# Designing a minibinder against a Nitrospinota histidine kinase

Target, a histidine kinase from Nitrospinota (possibly a single domain): MKTPVHSISSEETIWRASQKMHEHQIGSLLVTDNGEYVGILTKTDLIYKVVEKGLEPRQTRVMDIMTQPVLSMDDQASAVEARDFMIDRNIQRLAVTRNGEIVGILSVKDLMSCLG

Starting binder: MKRRRLSKDTIRFYYLLLYLFYYYDDYEEISDTEKKALASAIELIMEAGDLTEEEAEKEFKKLFGLQ

Modelled complex:
Amino acid sequence: MKTPVHSISSEETIWRASQKMHEHQIGSLLVTDNGEYVGILTKTDLIYKVVEKGLEPRQTRVMDIMTQPVLSMDDQASAVEARDFMIDRNIQRLAVTRNGEIVGILSVKDLMSCLG
Amino acid sequence: MKRRRLSKDTIRFYYLLLYLFYYYDDYEEISDTEKKALASAIELIMEAGDLTEEEAEKEFKKLFGLQ
Repeated sequence: MKTPVHSISSEETIWRASQKMHEHQIGSLLVTDNGEYVGILTKTDLIYKVVEKGLEPRQTRVMDIMTQPVLSMDDQASAVEARDFMIDRNIQRLAVTRNGEIVGILSVKDLMSCLG
Repeated sequence: MKRRRLSKDTIRFYYLLLYLFYYYDDYEEISDTEKKALASAIELIMEAGDLTEEEAEKEFKKLFGLQ
């Protein structure tokens, strides 16, 4: 699980998103719109969109490629419960909450490492 | 999809993605699909800059201060 949580506005460019990922050494960002979390942007999204679709990073907004909706699970849930939830919903990233606030991002790869 | 000429910013973006996947220690394994996309990015970098693999590796290391 990645902590602390970092975010970026949906209106920012994927260029800015990649710089932020580098600055904080993280592979995903929560996406905000008017103070609300609306999606997740991952390095996987970035590599696929740029390479396969030929997108220009300074001209492509986060909202254009981000993963929606952002789904979440409480930080008290077990790794098995999180895995089963992610499989059932066909998602690769899951926000983790504590007291109703997002505190981290969990990936399927994180769970495979942990359960392994 | 037909080849397009890559901007300097797009090339730098590709190098940054390679760094995020290979040198950023997030303990995530790289999937086969991700490996294919990364390999495509390397080929596009080399083609766009008319670089050998060795030359591209040197540029990558320079950009990120690697040995």

All structures and binding effects here are computed predictions that experiments have yet to confirm.

## 1. What does Phe13Tyr + Phe21Asp do to the starting binder?

Result: The mutant scores far below the starting design, which remains the reference, and cannot be placed reliably on the target. Both positions lie in the binder's first helix. Phe13 sits among target Ile14, Trp15, Ser18, Leu46, Val50 and Pro57, while Phe21 meets target Lys43 and Ile47. Burying a hydroxyl or a charge there is plausibly costly, though either replacement could be responsible.

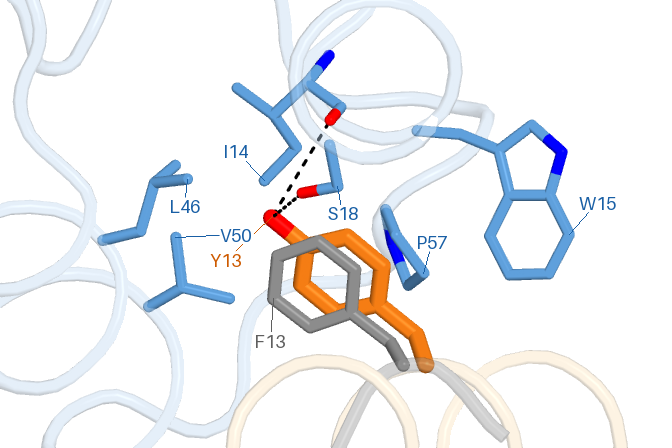
Phe13Tyr near target Ile14, Leu46 and Val50, with the old side chain gray, the new one orange and target residues blue. Here and below, any dashes link polar atoms that lie close in one sampled model; the text follows the consensus of the predictions, so the two can differ.

## 2. How does Phe21Val fare?

Result: It is predicted to be severely damaging, and the binding mode becomes uncertain. Valine is still hydrophobic, but probably too short to cover target Ile47 and Lys43 as the ring does. It also suits helices less well.

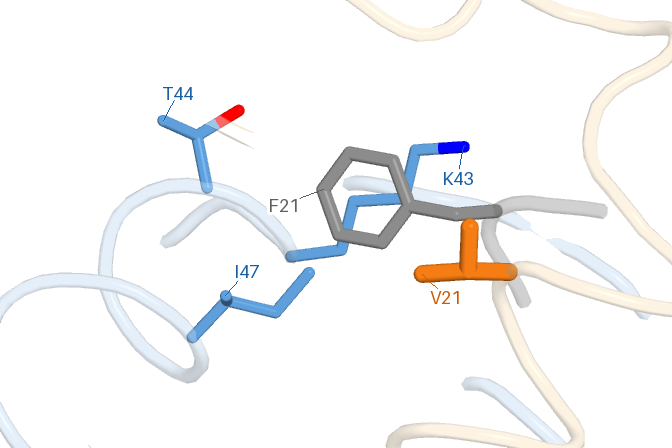
Phe21Val beside target Lys43, Thr44 and Ile47.

## 3. What follows from Met1Tyr + Arg12Ile?

Result: The pair scores far below the reference, with no dependable placement. The binder's Met1 has no lasting target contact, whereas its Arg12, in the first helix, lies against target Trp15. Branched isoleucine may cover that ring poorly, but its effect is not isolated.

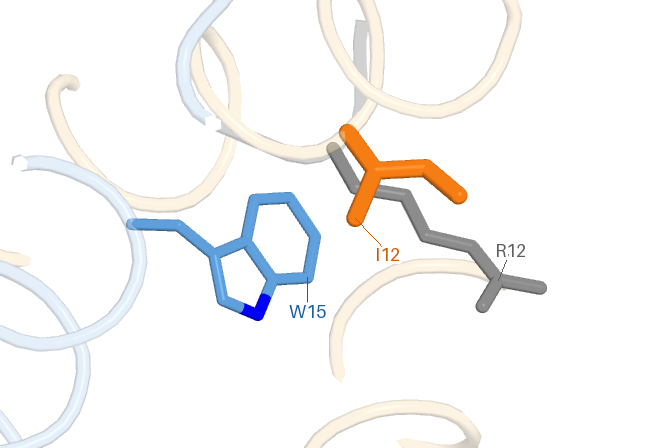
Arg12Ile next to target Trp15.

## 4. What is the effect of Ala41Leu + Leu44Trp?

Result: These second-helix replacements are predicted to be tolerated, scoring about level with the reference, and are not kept. Leu41 adds target Ile47 to the Val51 contact alanine makes, and Trp44 rests on Val51, which leucine only grazes. Losses elsewhere may offset this, including binder Phe13 against target Leu46 and binder Tyr14 against target Val51.

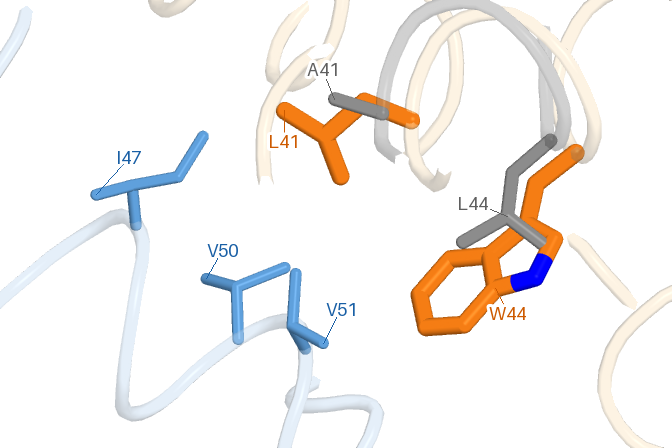
Ala41Leu + Leu44Trp near target Ile47, Val50 and Val51.

## 5. How does Asp9Gln + Asp26Gln compare?

Result: The mutant falls far below the reference and has no trustworthy bound arrangement. The binder's Asp9, in the first helix, forms a salt bridge with target Arg58, and Asp26, in the following loop, forms one with target Lys43. Neutral glutamine can make neither, so lost charge pairing is a likely cause, at either site or both.

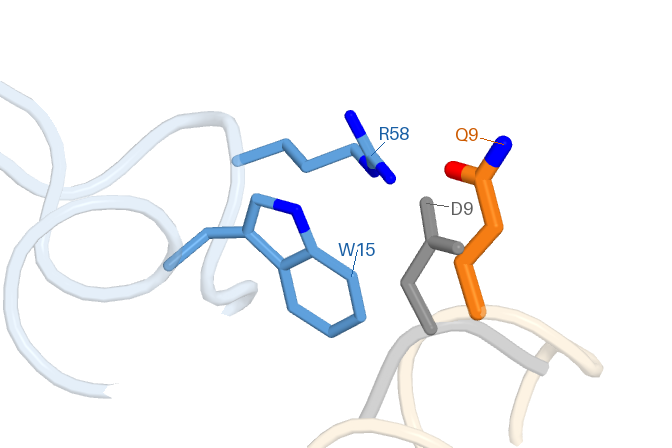
Asp9Gln beside target Trp15 and Arg58.

## 6. What happens with Tyr24Arg + Asp26Asn?

Result: This loop mutant scores below the reference, and its placement is uncertain. The binder's Tyr24 lies against target Gln25 and Ile26 and hydrogen-bonds to their backbone. Arginine brings positive charge near target Lys43 just as asparagine removes that lysine's salt-bridge partner, and either could hurt.

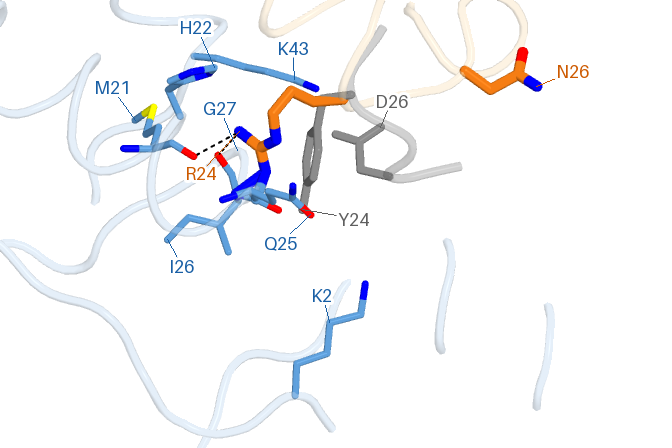
Tyr24Arg + Asp26Asn near target Gln25, Ile26 and Lys43.

## 7. Where does Phe13Leu + Tyr14Trp leave the design?

Result: It scores far below the reference, without a reliable binding mode. Leucine may underfill the hydrophobic site of binder Phe13, or tryptophan may crowd target Val51, where binder Tyr14 rests. The pair leaves both explanations open.

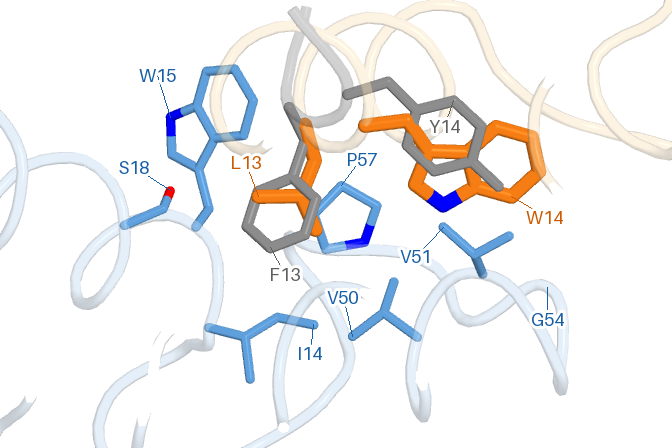
Phe13Leu + Tyr14Trp near target Ile14, Val50, Val51 and Pro57.

## 8. How does Tyr24Leu fare?

Result: The replacement is predicted to be advantageous, and the mutant becomes the reference. Leucine stays against target Gln25 and Ile26 but gives up tyrosine's hydrogen bonding to their backbone. Binder Tyr19 gains a hydrogen bond to target Gln25, while binder Glu29 loses a backbone one with target Lys109. Compact nonpolar contact seems sufficient at this loop position.

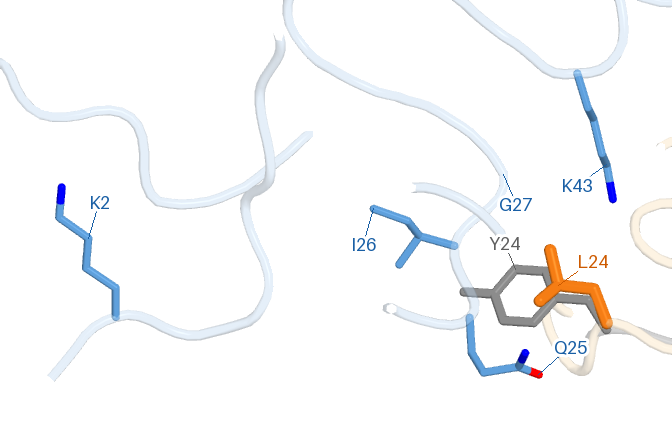
Tyr24Leu beside target Gln25 and Ile26.

## 9. What does Leu17Phe + Ala37Val do?

Result: Severe damage is predicted, and the complex cannot be modelled with confidence. Leu17, in the binder's first helix, touches target Leu46 and Ile47. Ala37, in the second, touches target Ile47 and Tyr48. Enlarging both may overcrowd the space around that isoleucine.

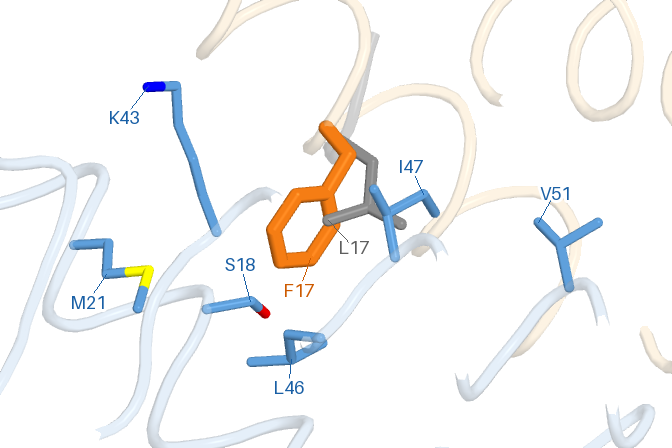
Leu17Phe near target Leu46, Ile47 and Val51.

## 10. What is the effect of Met1Ser + Leu17Thr?

Result: The mutant scores above the reference and replaces it. Binder position 1 still makes no lasting target contact. Thr17 keeps target Ile47 and trades Leu46 for Val51, which binder Phe13 now also reaches, while binder Glu34 no longer lies against target Thr44. A smaller residue may let the helix settle toward Val51, though this pair alone cannot assign the credit.

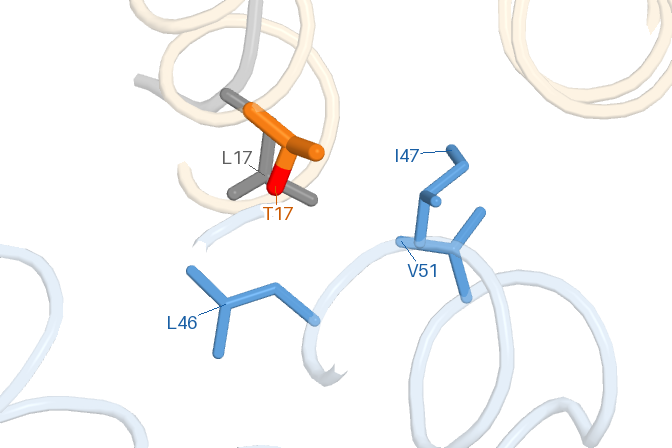
Leu17Thr beside target Leu46, Ile47 and Val51.

## 11. How does Thr10Met + Arg12Tyr compare?

Result: Scoring above the reference, this first-helix mutant is carried forward. Met10 lies along target Gly54 and Glu56, giving up threonine's hydrogen bond to Glu56 and its contact with Pro57. Tyr12 retains target Trp15, while binder Phe13 loses that contact and binder Thr33 loses target Tyr48. Methionine's flexible reach or tyrosine's aromatic face could account for the gain.

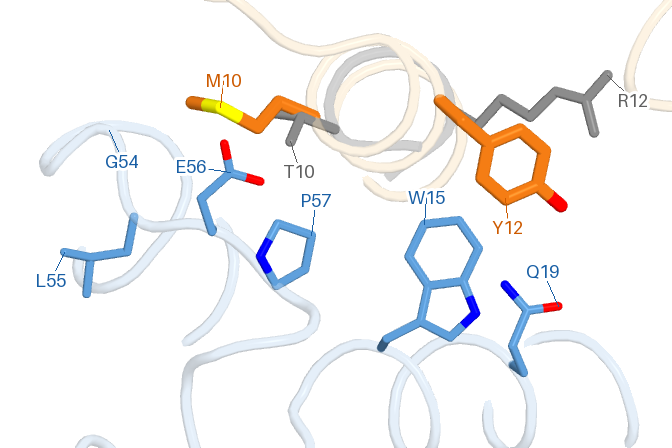
Thr10Met + Arg12Tyr near target Trp15, Gly54 and Glu56.

## 12. What happens with Thr17Leu?

Result: Restoring leucine is predicted to be damaging. It regains target Leu46, and contacts return with target Trp15, Thr44 and Tyr48. However, binder positions 13 and 17 both lose target Val51, and binder Tyr14 loses a hydrogen bond to its backbone. This single replacement supports threonine and suggests that the fit around Val51 outweighs the recovered contacts.

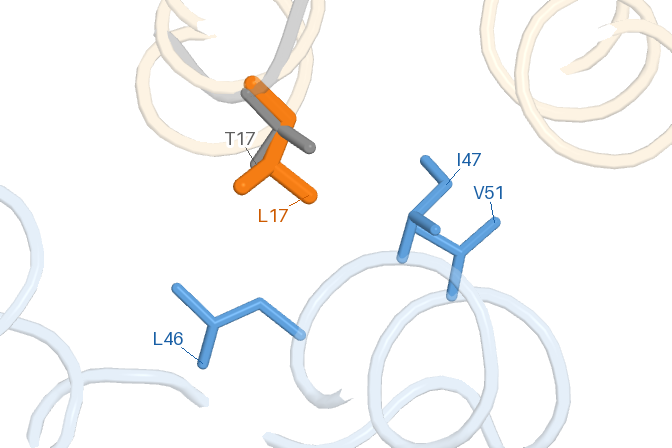
Thr17Leu near target Leu46, Ile47 and Val51.

## 13. What follows from Thr17Leu + Tyr23Ile?

Result: The mutant scores below the reference. Binder position 23, in the first helix, has no persistent target contact with either side chain. Leu17 brings the same contact changes as it does alone, so it could explain the decline without any contribution from Ile23.

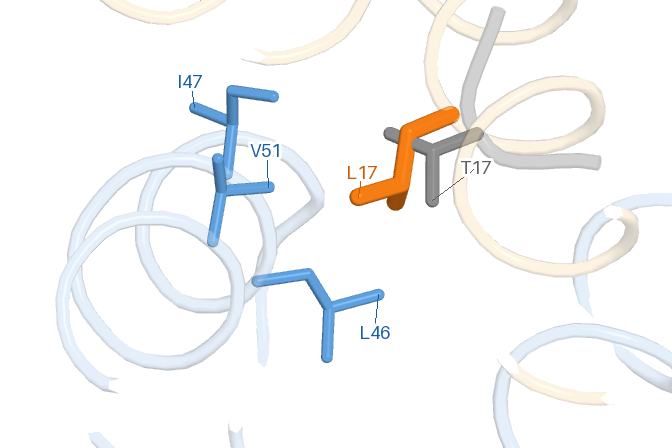
Thr17Leu with target Leu46, Ile47 and Val51.

## 14. How does Leu20Met + Ala41Val fare?

Result: The pair is predicted to be damaging. Met20, in the first helix, keeps leucine's contacts with target Met21 and Lys43 and adds Ser18 and Leu46. Val41, like alanine, only brushes target Ile47 and Val51. Binder Thr33 gains a backbone hydrogen bond with target Tyr48, but binder Thr17 loses target Val51 and binder Ala37 loses target Ile47. Added bulk may displace these neighbours.

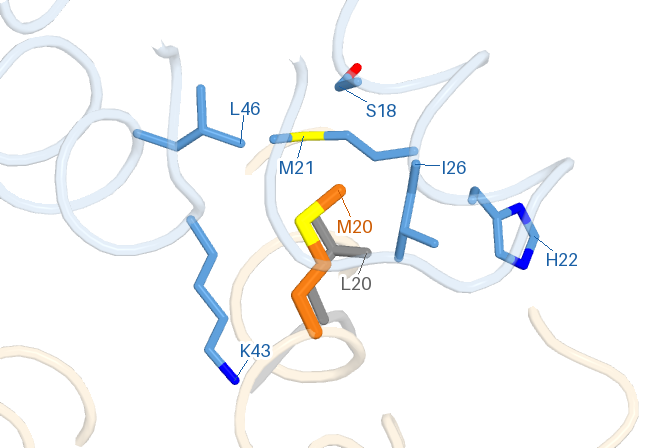
Leu20Met among target Ser18, Met21, Lys43 and Leu46.

## 15. What does Met10Thr + Ser40Leu do?

Result: It scores below the reference. Thr10 recovers its hydrogen bond to target Glu56 and its contact with Pro57, but leaves Gly54. Leu40, in the second helix, makes a new contact with target Glu52, a poor partner for a nonpolar group. Binder Tyr14 again loses its hydrogen bond to the target's Val51 backbone. Neither replacement can be singled out.

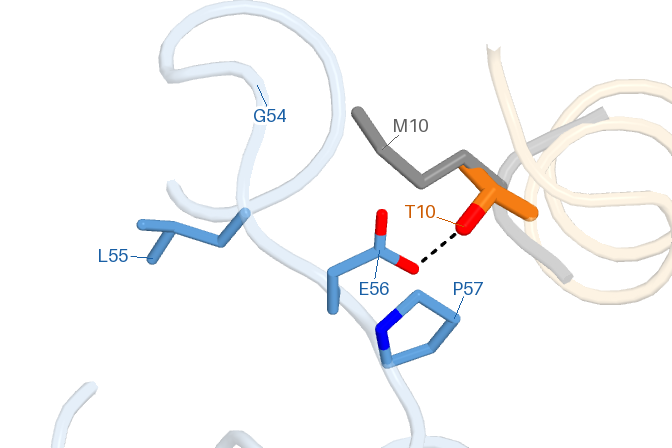
Met10Thr beside target Gly54, Glu56 and Pro57.

## 16. What is the effect of Thr17Leu + Asp50Asn?

Result: The mutant scores below the reference, which stays unchanged. Binder loop position 50 has no stable target contact either way. Leu17 again trades target Val51 for Leu46, with the same losses at Val51 for binder Phe13 and Tyr14, and binder Tyr19 no longer rests on target Gln25. Leucine is the likelier cause, given its effect alone.

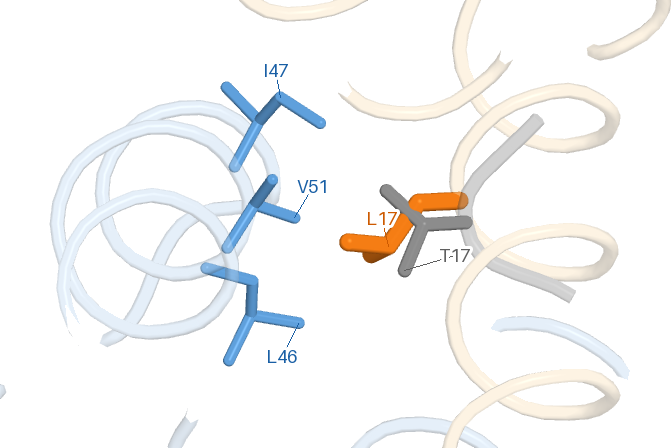
Thr17Leu next to target Leu46, Ile47 and Val51.

## Which design comes out best?

Mutant 11 carries Met1Ser + Thr10Met + Arg12Tyr + Leu17Thr + Tyr24Leu. It scores far above the starting design and has a confidently predicted interface.

Final binder: SKRRRLSKDMIYFYYLTLYLFYYLDDYEEISDTEKKALASAIELIMEAGDLTEEEAEKEFKKLFGLQ

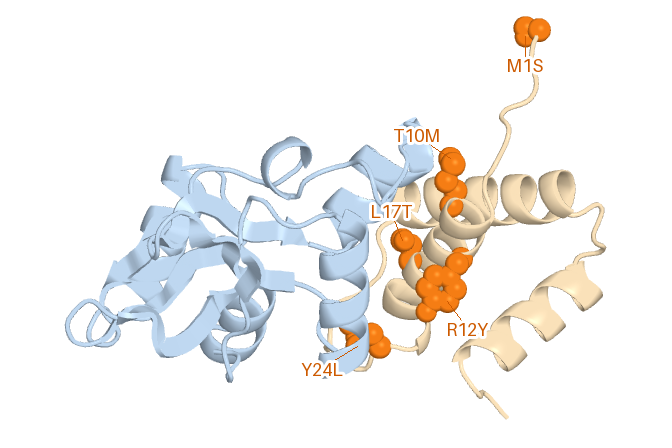
The final complex, with the target pale blue, the binder pale orange and side chains that differ from the start as orange spheres.

## What does this target want from a binder?

The predictions favor a first helix with a closely fitted, largely hydrophobic face. Single replacements give the clearest evidence: phenylalanine over valine at binder position 21 against target Lys43 and Ile47, small threonine over leucine at 17 against target Ile47 and Val51, and leucine over tyrosine at loop position 24 against target Gln25 and Ile26.

Paired replacements more tentatively favor binder Phe13 in the hydrophobic site around target Leu46 and Val50, Tyr14 hydrogen-bonding to the target's Val51 backbone, Met10 along target Gly54 and Glu56, and Tyr12 against target Trp15. They also support acidic side chains at binder positions 9 and 26, facing target Arg58 and Lys43.

The predictions argue against shrinking the binder's phenylalanines or making them polar, neutralizing those aspartates, and crowding target Ile47 from binder positions 17 and 37. Extra contacts offer no assured gain, especially when they disturb the fit around target Val51.